# A minibinder against a DUF370 protein from Clostridiaceae

The surface covered by the binder lay where the β-strands of the target, a DUF370 domain-containing protein from Clostridiaceae, met one of its helices. Isoleucines and phenylalanines made up the middle of the patch, with acidic and hydroxyl side chains around the rim and an exposed strand edge along one side.

Target sequence: MFLHLGENIVVPIKDIIGIFDVENSMYSSDTIQFLRMAEEDGFVQRITKDKPKSFIIAEVDKKSKIYLSPISSSTLTKRSETLYYEP

Starting minibinder, 66 residues: SELEKFVEEKMKTGSEPQKKAIRILMKIVKKSAEGKSEEEKKKIEELGKNVMEQFLRQPKNFKNIQ

In silico complex, binder last:
Amino acid sequence: MFLHLGENIVVPIKDIIGIFDVENSMYSSDTIQFLRMAEEDGFVQRITKDKPKSFIIAEVDKKSKIYLSPISSSTLTKRSETLYYEP
Amino acid sequence: SELEKFVEEKMKTGSEPQKKAIRILMKIVKKSAEGKSEEEKKKIEELGKNVMEQFLRQPKNFKNIQ
Repeated sequence: MFLHLGENIVVPIKDIIGIFDVENSMYSSDTIQFLRMAEEDGFVQRITKDKPKSFIIAEVDKKSKIYLSPISSSTLTKRSETLYYEP
Repeated sequence: SELEKFVEEKMKTGSEPQKKAIRILMKIVKKSAEGKSEEEKKKIEELGKNVMEQFLRQPKNFKNIQ
């Protein structure tokens, strides 16, 4: 089962650790600075050129990743919960 | 360090997804601190701790999906 994060990017749901709202988390300059450091060190994958609405913490193939997605955290969370019955 | 004490406490009390998120955030902190002065390391560690605290205030955002 995969969660679509925008564009053509999908992530196995089992590999997703958390889905966070950008606006709530970006009330802190510390979060902005942390994400900048993480991007400089190769942990961040931007899905869109536009301002992201969510960021997703995942571990894919034992590699730590943070995805910056144009899809809201509430939408992604609802989608992840409805995929439990696959196939 | 303050960060190490924080992480140790959360490893005792956190849910599995919370603990996994903290491990990932700690990995990022350690990578960013490589080759830095002791003062720069302290700033990076404090930044990481603050971010971890913010994420932990939102427990519903951590996935329990199998």

The binder's second helix ran from target Ile17 and Glu59 across to target Phe34, Asp41 and Phe43. Its third helix returned past target Met37 and Asp30 toward target Phe20, and its C-terminal loop paired with the backbone of target Ile17 and Ile19.

Each mutant was built on the best design up to that point, the current lead, and compared with it. All replacements were in the binder. Every gain, loss or lack of change described here was estimated by computation, as was every structure, and none was measured.

## The two helices and the adjoining loop

The first mutant was p.Ile24Tyr/p.Gln54Ser. Ile24, in the second helix, had rested against target Ile17, Ile57 and Ser64, while Gln54, in the third, had hydrogen-bonded to target Ser28 and Thr31. Predicted affinity decreased, and the starting design remained the current lead. Tyr24 found a hydrogen bond to target Glu59 but left Ile57, and Ser54 merely grazed target Met26. Either the lost hydrophobic packing or the shortened polar side chain could have been responsible.

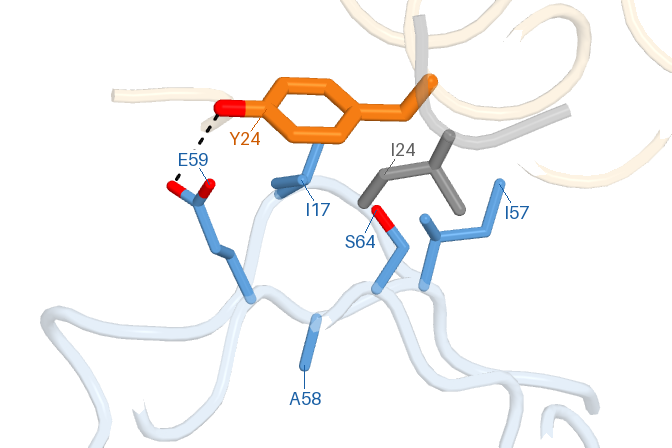
The p.Ile24Tyr site with target Ile17, Ile57, Glu59 and Ser64, showing the old side chain in gray, the new one in orange and target residues in blue. Throughout, dashed lines are the polar contacts of just the one model drawn; the text goes by what most predictions agree on, which may be fewer bonds.

In p.Lys27Ile/p.Ile44Arg, the replaced residues were a second-helix lysine hydrogen-bonded to target Ser64 and a third-helix isoleucine lying on target Met37. This mutant scored about level with the current lead and was not kept. Ile27 scarcely reached target Ser64, whereas Arg44 still lay on target Met37. The lysine's hydrogen bond seemed dispensable, unless the arginine had compensated for it.

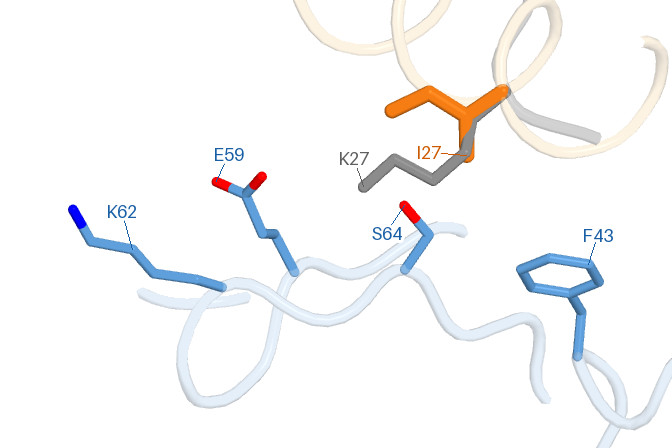
The p.Lys27Ile replacement beside target Phe43, Glu59, Lys62 and Ser64.

Gln58, in the loop after the binder's third helix, had only brushed target Ser25. With p.Gln58Trp, predicted affinity was essentially unchanged, and the glutamine stayed. The tryptophan made just a glancing contact with target Met26, so its large ring probably buried too little surface to matter.

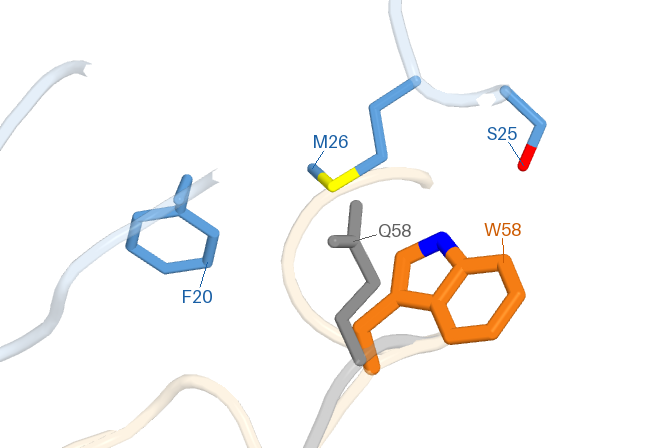
The p.Gln58Trp replacement with target Phe20, Ser25 and Met26.

Next, p.Ile44Arg appeared alone, again replacing the isoleucine that lay on target Met37. It was neither superior nor inferior by the score and was not adopted. Arginine preserved the contact, plausibly through the aliphatic part of its side chain. This also suggested that the earlier p.Lys27Ile had been close to neutral in its own right.

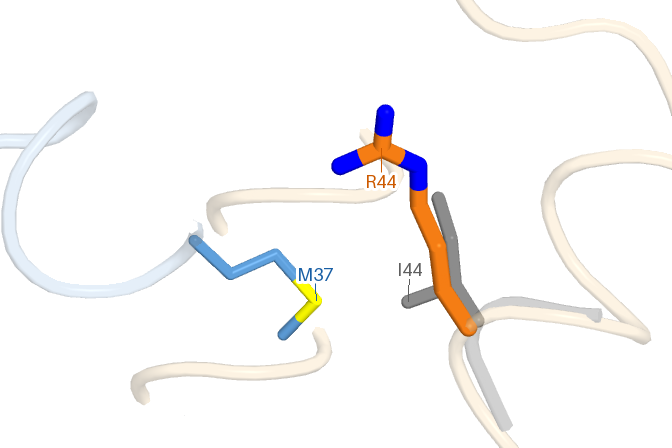
The p.Ile44Arg replacement next to target Met37.

## Around target Phe34 and Phe20

The mutant p.Ile28Leu/p.Leu47Met altered both helices. Ile28 had sat among target Phe34, Ala38 and Phe43, and Leu47 against target Asp30 and Gln33. It scored below the current lead. Leu28 kept the same partners, and Met47 exchanged target Gln33 for Phe34, but the neighbours were disturbed: binder Ile24 came off target Ile17, binder Leu25 came off target Phe34, and binder Asn50 lost its hydrogen bond to target Asp30. Although both replacements were conservative, their different shapes may have changed how the helices seated.

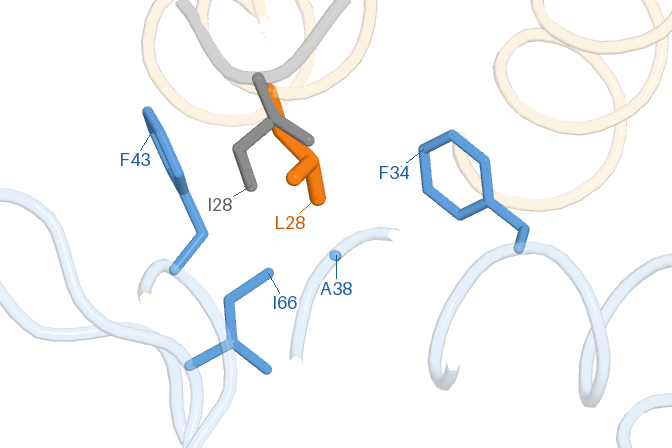
The p.Ile28Leu replacement among target Phe34, Ala38, Phe43 and Ile66.

Both replacements in p.Leu47Val/p.Phe55Leu fell in the third helix, where Leu47 had touched target Asp30 and Gln33, and the binder's Phe55 had touched the target's Phe20, Phe55 and Ile57. Predicted affinity increased, and this mutant became the current lead. Val47 met target Asp30 and Phe34, Leu55 retained only target Phe20, and binder Ile28 now reached target Ile66, although binder Ile24 and Ile65 lost their respective contacts with target Ile17 and Ile13. Smaller hydrophobic side chains may have let the helices settle more comfortably, but neither replacement was tested alone.

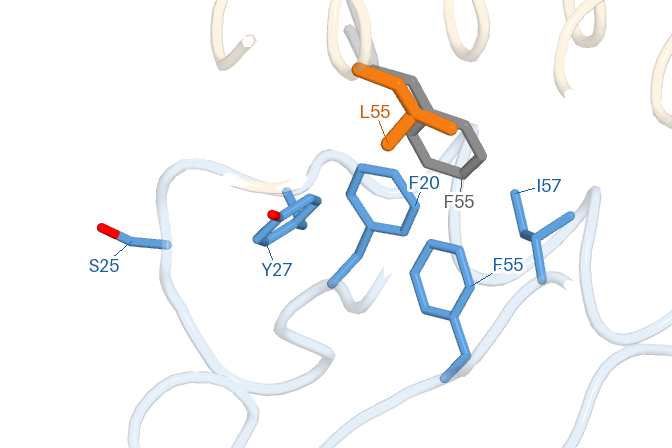
The p.Phe55Leu replacement with the target's Phe20, Tyr27, Phe55 and Ile57.

On that background, p.Phe62Leu replaced a loop residue that had leaned on target Phe20. The mutant was inferior by the score. Leu62 still touched target Phe20, while farther away binder Lys27 lost the contact it made with target Phe43 in the current lead. The local contacts did not explain the decline, though a flat aromatic ring may have matched the target's phenylalanine better than a branched side chain.

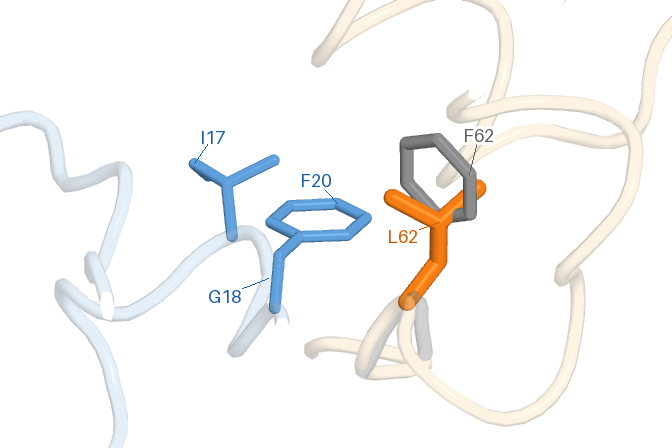
The p.Phe62Leu replacement with target Ile17, Gly18 and Phe20.

The pair p.Val47Leu/p.Asn61Ile restored leucine where valine had met target Asp30 and Phe34, and replaced a loop asparagine that had touched target Phe20 and hydrogen-bonded to the backbone of target Ile19 through both its main chain and its side chain. Predicted affinity decreased. Leu47 spread onto target Gln33 and Met37 as well, but Ile61 lost the bonds to the strand and lay against target Thr77. Disrupted strand pairing was a likely cause, although the reversion at position 47 could have contributed.

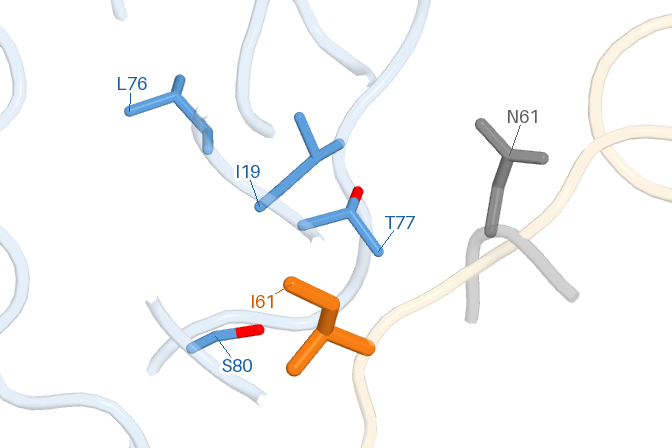
The p.Asn61Ile replacement near target Ile19, Leu76, Thr77 and Ser80, with the old binder superposed on the new pose.

## From target Asp41 across to Ile17

Ser32, toward the end of the binder's second helix, had contacted target Met37 and made a backbone hydrogen bond to target Asp41. The p.Ser32Ala mutant scored on a par with the current lead and was not carried forward. Alanine kept both interactions, which implied that the hydroxyl added little.

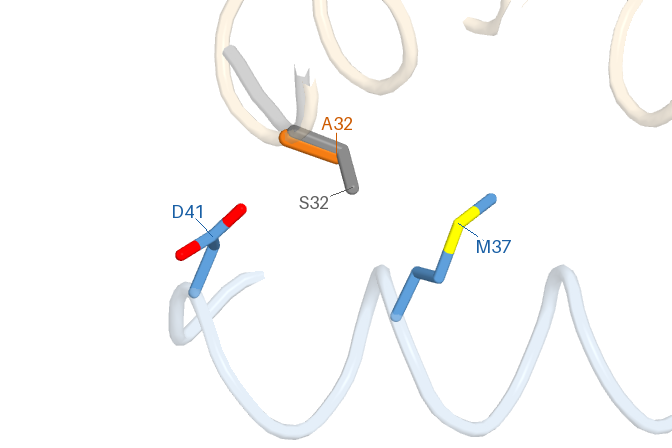
The p.Ser32Ala replacement beside target Met37 and Asp41.

In p.Ala21Arg/p.Ile44Ser, the second-helix alanine had been only just within reach of target Ile17, and the isoleucine had covered target Met37. Predicted affinity decreased sharply. Arg21 pressed against target Ile17 and Phe20, binder Phe62 lost its hold on that same Phe20, and binder Lys27 parted from target Phe43 and Ser64. Ser44, meanwhile, hardly reached target Met37. A long, charged residue may have crowded the hydrophobic centre, but its effect could not be separated from the loss of packing at position 44.

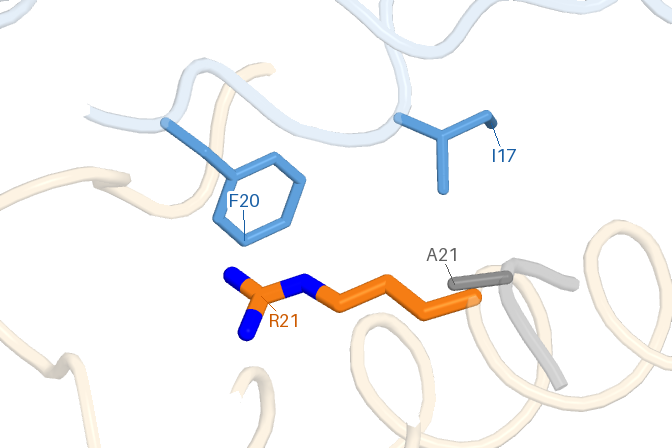
The p.Ala21Arg replacement with target Ile17 and Phe20.

The single replacement p.Ile28Glu changed the residue enclosed by target Phe34, Ala38, Phe43 and Ile66. It scored below the current lead. Of those partners Glu28 kept only Phe43, and its carboxylate lay close to that of target Asp41. Nearby packing rearranged, with binder Leu25 moving from target Phe34 to Phe43. Charge repulsion and the cost of placing an acid in a nonpolar pocket probably both counted against it.

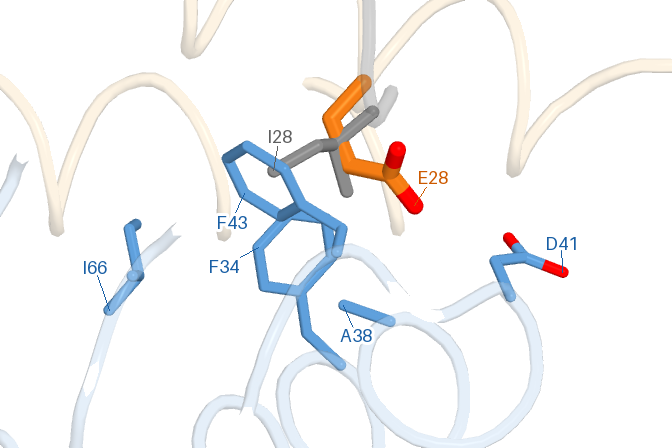
The p.Ile28Glu replacement among target Phe34, Ala38, Asp41, Phe43 and Ile66.

Two lysines were exchanged in p.Lys27Arg/p.Lys63Val. Lys27 had touched target Phe43 and hydrogen-bonded to Ser64. Lys63, in the loop, had lain along target Ile13, Ile16 and Ile17, bonding to the backbones of Ile13 and Ile17. The score hardly moved, so both lysines stayed. Arg27 kept the bond to target Ser64 but left Phe43, while Val63 rested on target Ile16 and Ile19 and preserved the main-chain bond to Ile17. That backbone pairing, which valine can supply as well as lysine, may have been what mattered at position 63.

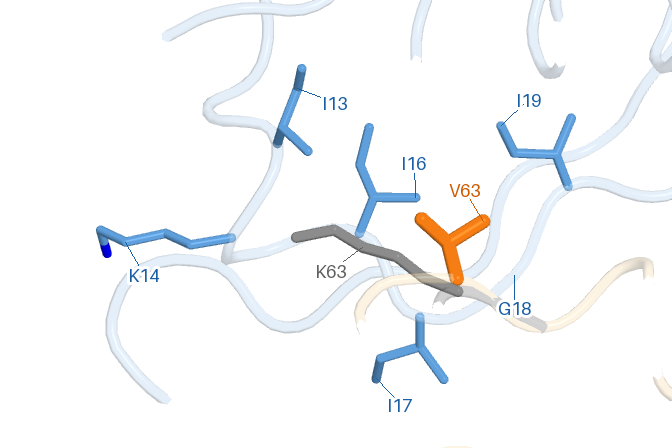
The p.Lys63Val replacement alongside target Ile13, Ile16, Ile17 and Ile19.

With p.Leu25Phe, an aromatic ring took the place of a second-helix leucine that had contacted target Phe34. Predicted affinity held steady, and the current lead stood. Phe25 extended to target Ile57 as well, but binder Ile24 lost that residue and binder Ile28 lost target Ile66. The extra bulk appeared to redistribute the packing without improving it.

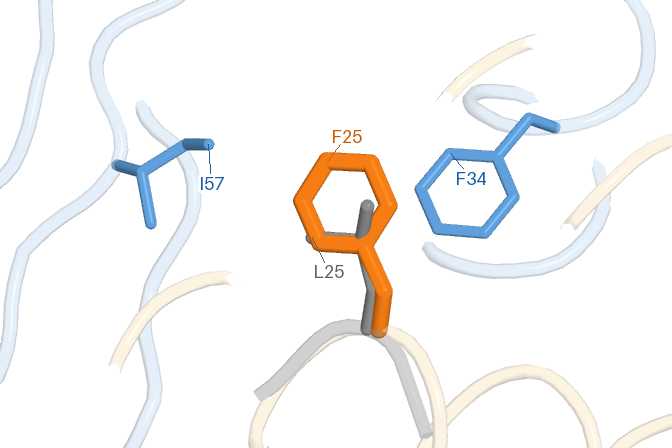
The p.Leu25Phe replacement with target Phe34 and Ile57.

The mutant p.Leu25Met/p.Ser32Thr revisited the leucine on target Phe34 and the serine beside target Met37 and Asp41. It was comparable to the current lead by the score and was not retained. Met25 bridged target Phe34 and Ile57, and Thr32 added a side-chain hydrogen bond to target Asp41. A bond at the rim competes with water, which might explain why serine, alanine and threonine all served about equally at position 32.

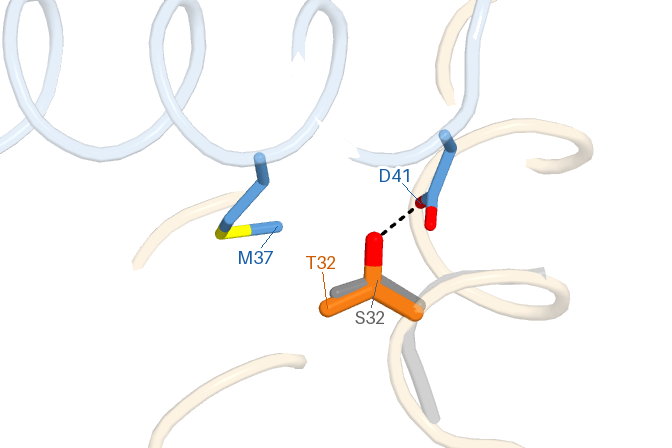
The p.Ser32Thr replacement next to target Met37 and Asp41.

## The polar rim and the strand edge

In p.Ala21Val/p.Asn50Tyr, the alanine that skimmed target Ile17 was replaced together with a third-helix asparagine that had lain against target Asp30 and hydrogen-bonded to it. The combination was inferior by the score. Val21 gained packing against target Ile17 and Ile57. Tyr50 stayed on target Asp30 but bonded to Ser28 instead, and binder Gln54 lost its bonds to target Ser28 and Thr31. Disturbance of this polar network was one plausible cause, and added bulk at position 21 was another.

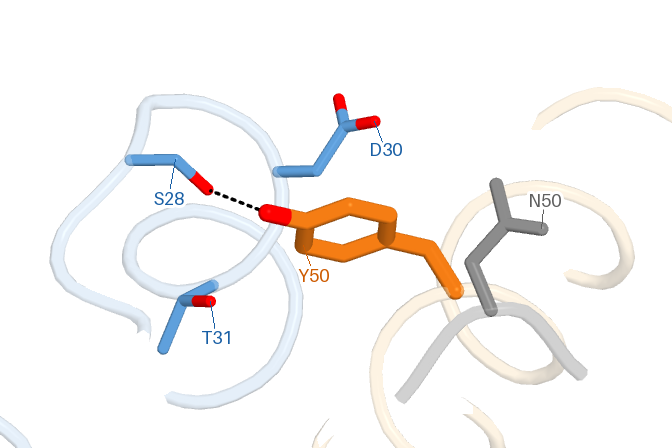
The p.Asn50Tyr replacement with target Ser28, Asp30 and Thr31.

Adjacent loop residues changed in p.Asn61Phe/p.Phe62Tyr. Both had touched target Phe20, and Asn61 had also bonded to the backbone of target Ile19. Predicted affinity decreased. Phe61 lay against target Phe20 without those hydrogen bonds, and Tyr62 left the ring, making only faint contact with target Ile17 and Gly18. The result agreed with the earlier mutants at these positions, suggesting that the original pair suited the strand edge particularly well.

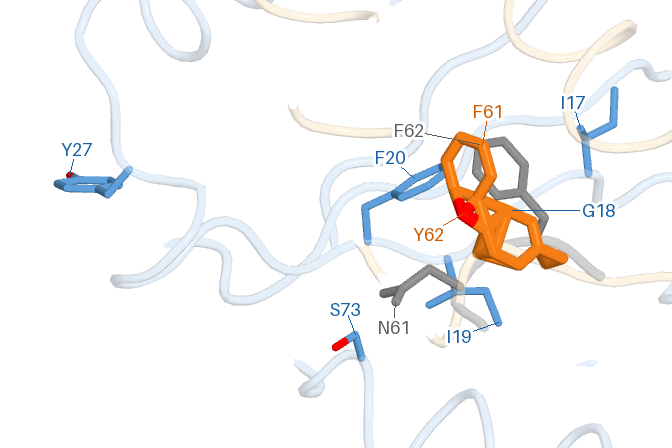
The p.Asn61Phe/p.Phe62Tyr replacements with target Ile17, Gly18, Ile19 and Phe20.

Near the binder's C-terminus, p.Ile65His replaced a residue that had no persistent contact with the target in the current lead. The mutant scored above that design and succeeded it as the current lead. His65 lay against target Lys14, while elsewhere binder Gln54 gave up its bond to target Ser28. A polar ring may have suited this position better than a loose hydrophobic side chain and helped to seat the tail.

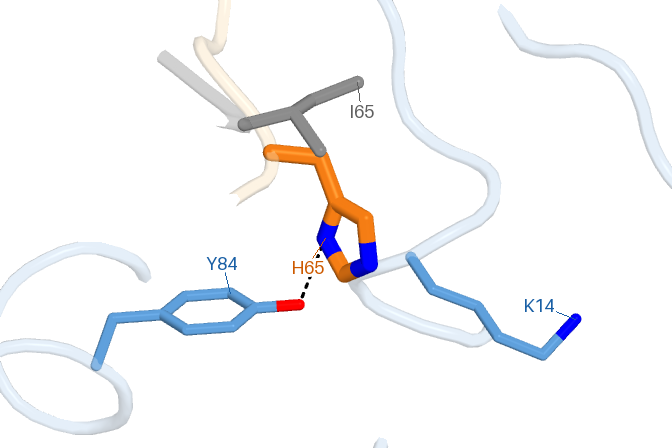
The p.Ile65His replacement with target Lys14 and Tyr84.

Lys20, in the binder's second helix, had lain across target Ile17 and formed a salt bridge with target Glu59. Predicted affinity was about the same with p.Lys20Arg, and the lysine was retained. Arginine reproduced both interactions, so either long, positively charged side chain seemed adequate.

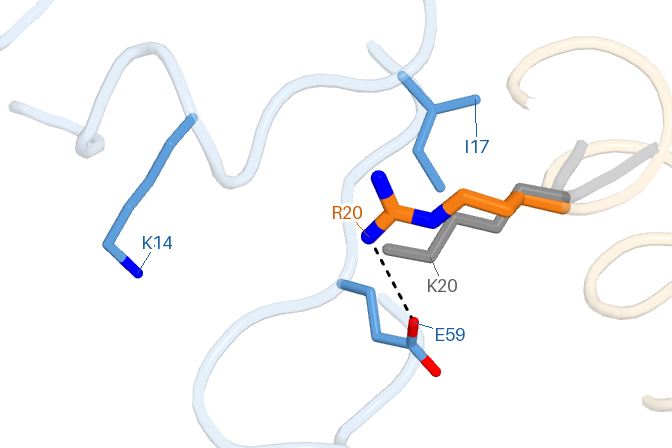
The p.Lys20Arg replacement with target Lys14, Ile17 and Glu59.

## The interface as a whole

The best design was p.Leu47Val/p.Phe55Leu/p.Ile65His. It scored far above the starting design, and its interface was predicted with confidence.

Final sequence: SELEKFVEEKMKTGSEPQKKAIRILMKIVKKSAEGKSEEEKKKIEEVGKNVMEQLLRQPKNFKNHQ

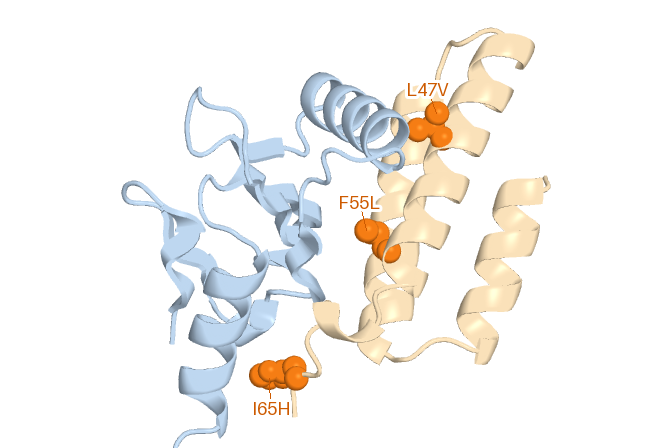
The whole final complex, with the target in pale blue, the binder in pale orange and the side chains of p.Leu47Val/p.Phe55Leu/p.Ile65His as orange spheres.

The predictions favored a closely fitted hydrophobic face, with binder Ile24, Leu25, Ile28, Val47, Val51 and Leu55 covering the patch around target Phe20, Phe34, Phe43 and Ile57. Fit appeared to count for more than size. The smaller valine and leucine at binder positions 47 and 55 were preferred as a pair, isoleucine was the best residue tried at 28, and phenylalanine or methionine at 25 brought no evident gain.

Along the strand edge, the models favored binder Asn61 bonded to target Ile19, binder Phe62 against target Phe20, a main-chain bond from binder position 63 to target Ile17, and binder His65 beside target Lys14. At the rim, the best design kept a basic residue at position 20 for target Glu59 and amides at 50 and 54 for target Asp30 and Thr31. Binder positions 27, 32, 58 and 63 tolerated the side chains tried, and position 44 accepted isoleucine or arginine, both long enough to cover target Met37.

The clearest things to avoid, by these predictions, were an acid at binder position 28 and leucine in place of Phe62. Paired replacements also argued, less directly, against larger residues at 21, tyrosine at 24 or 50, serine at 44 or 54, and hydrophobic residues at 61 that gave up the pairing with the target's strand.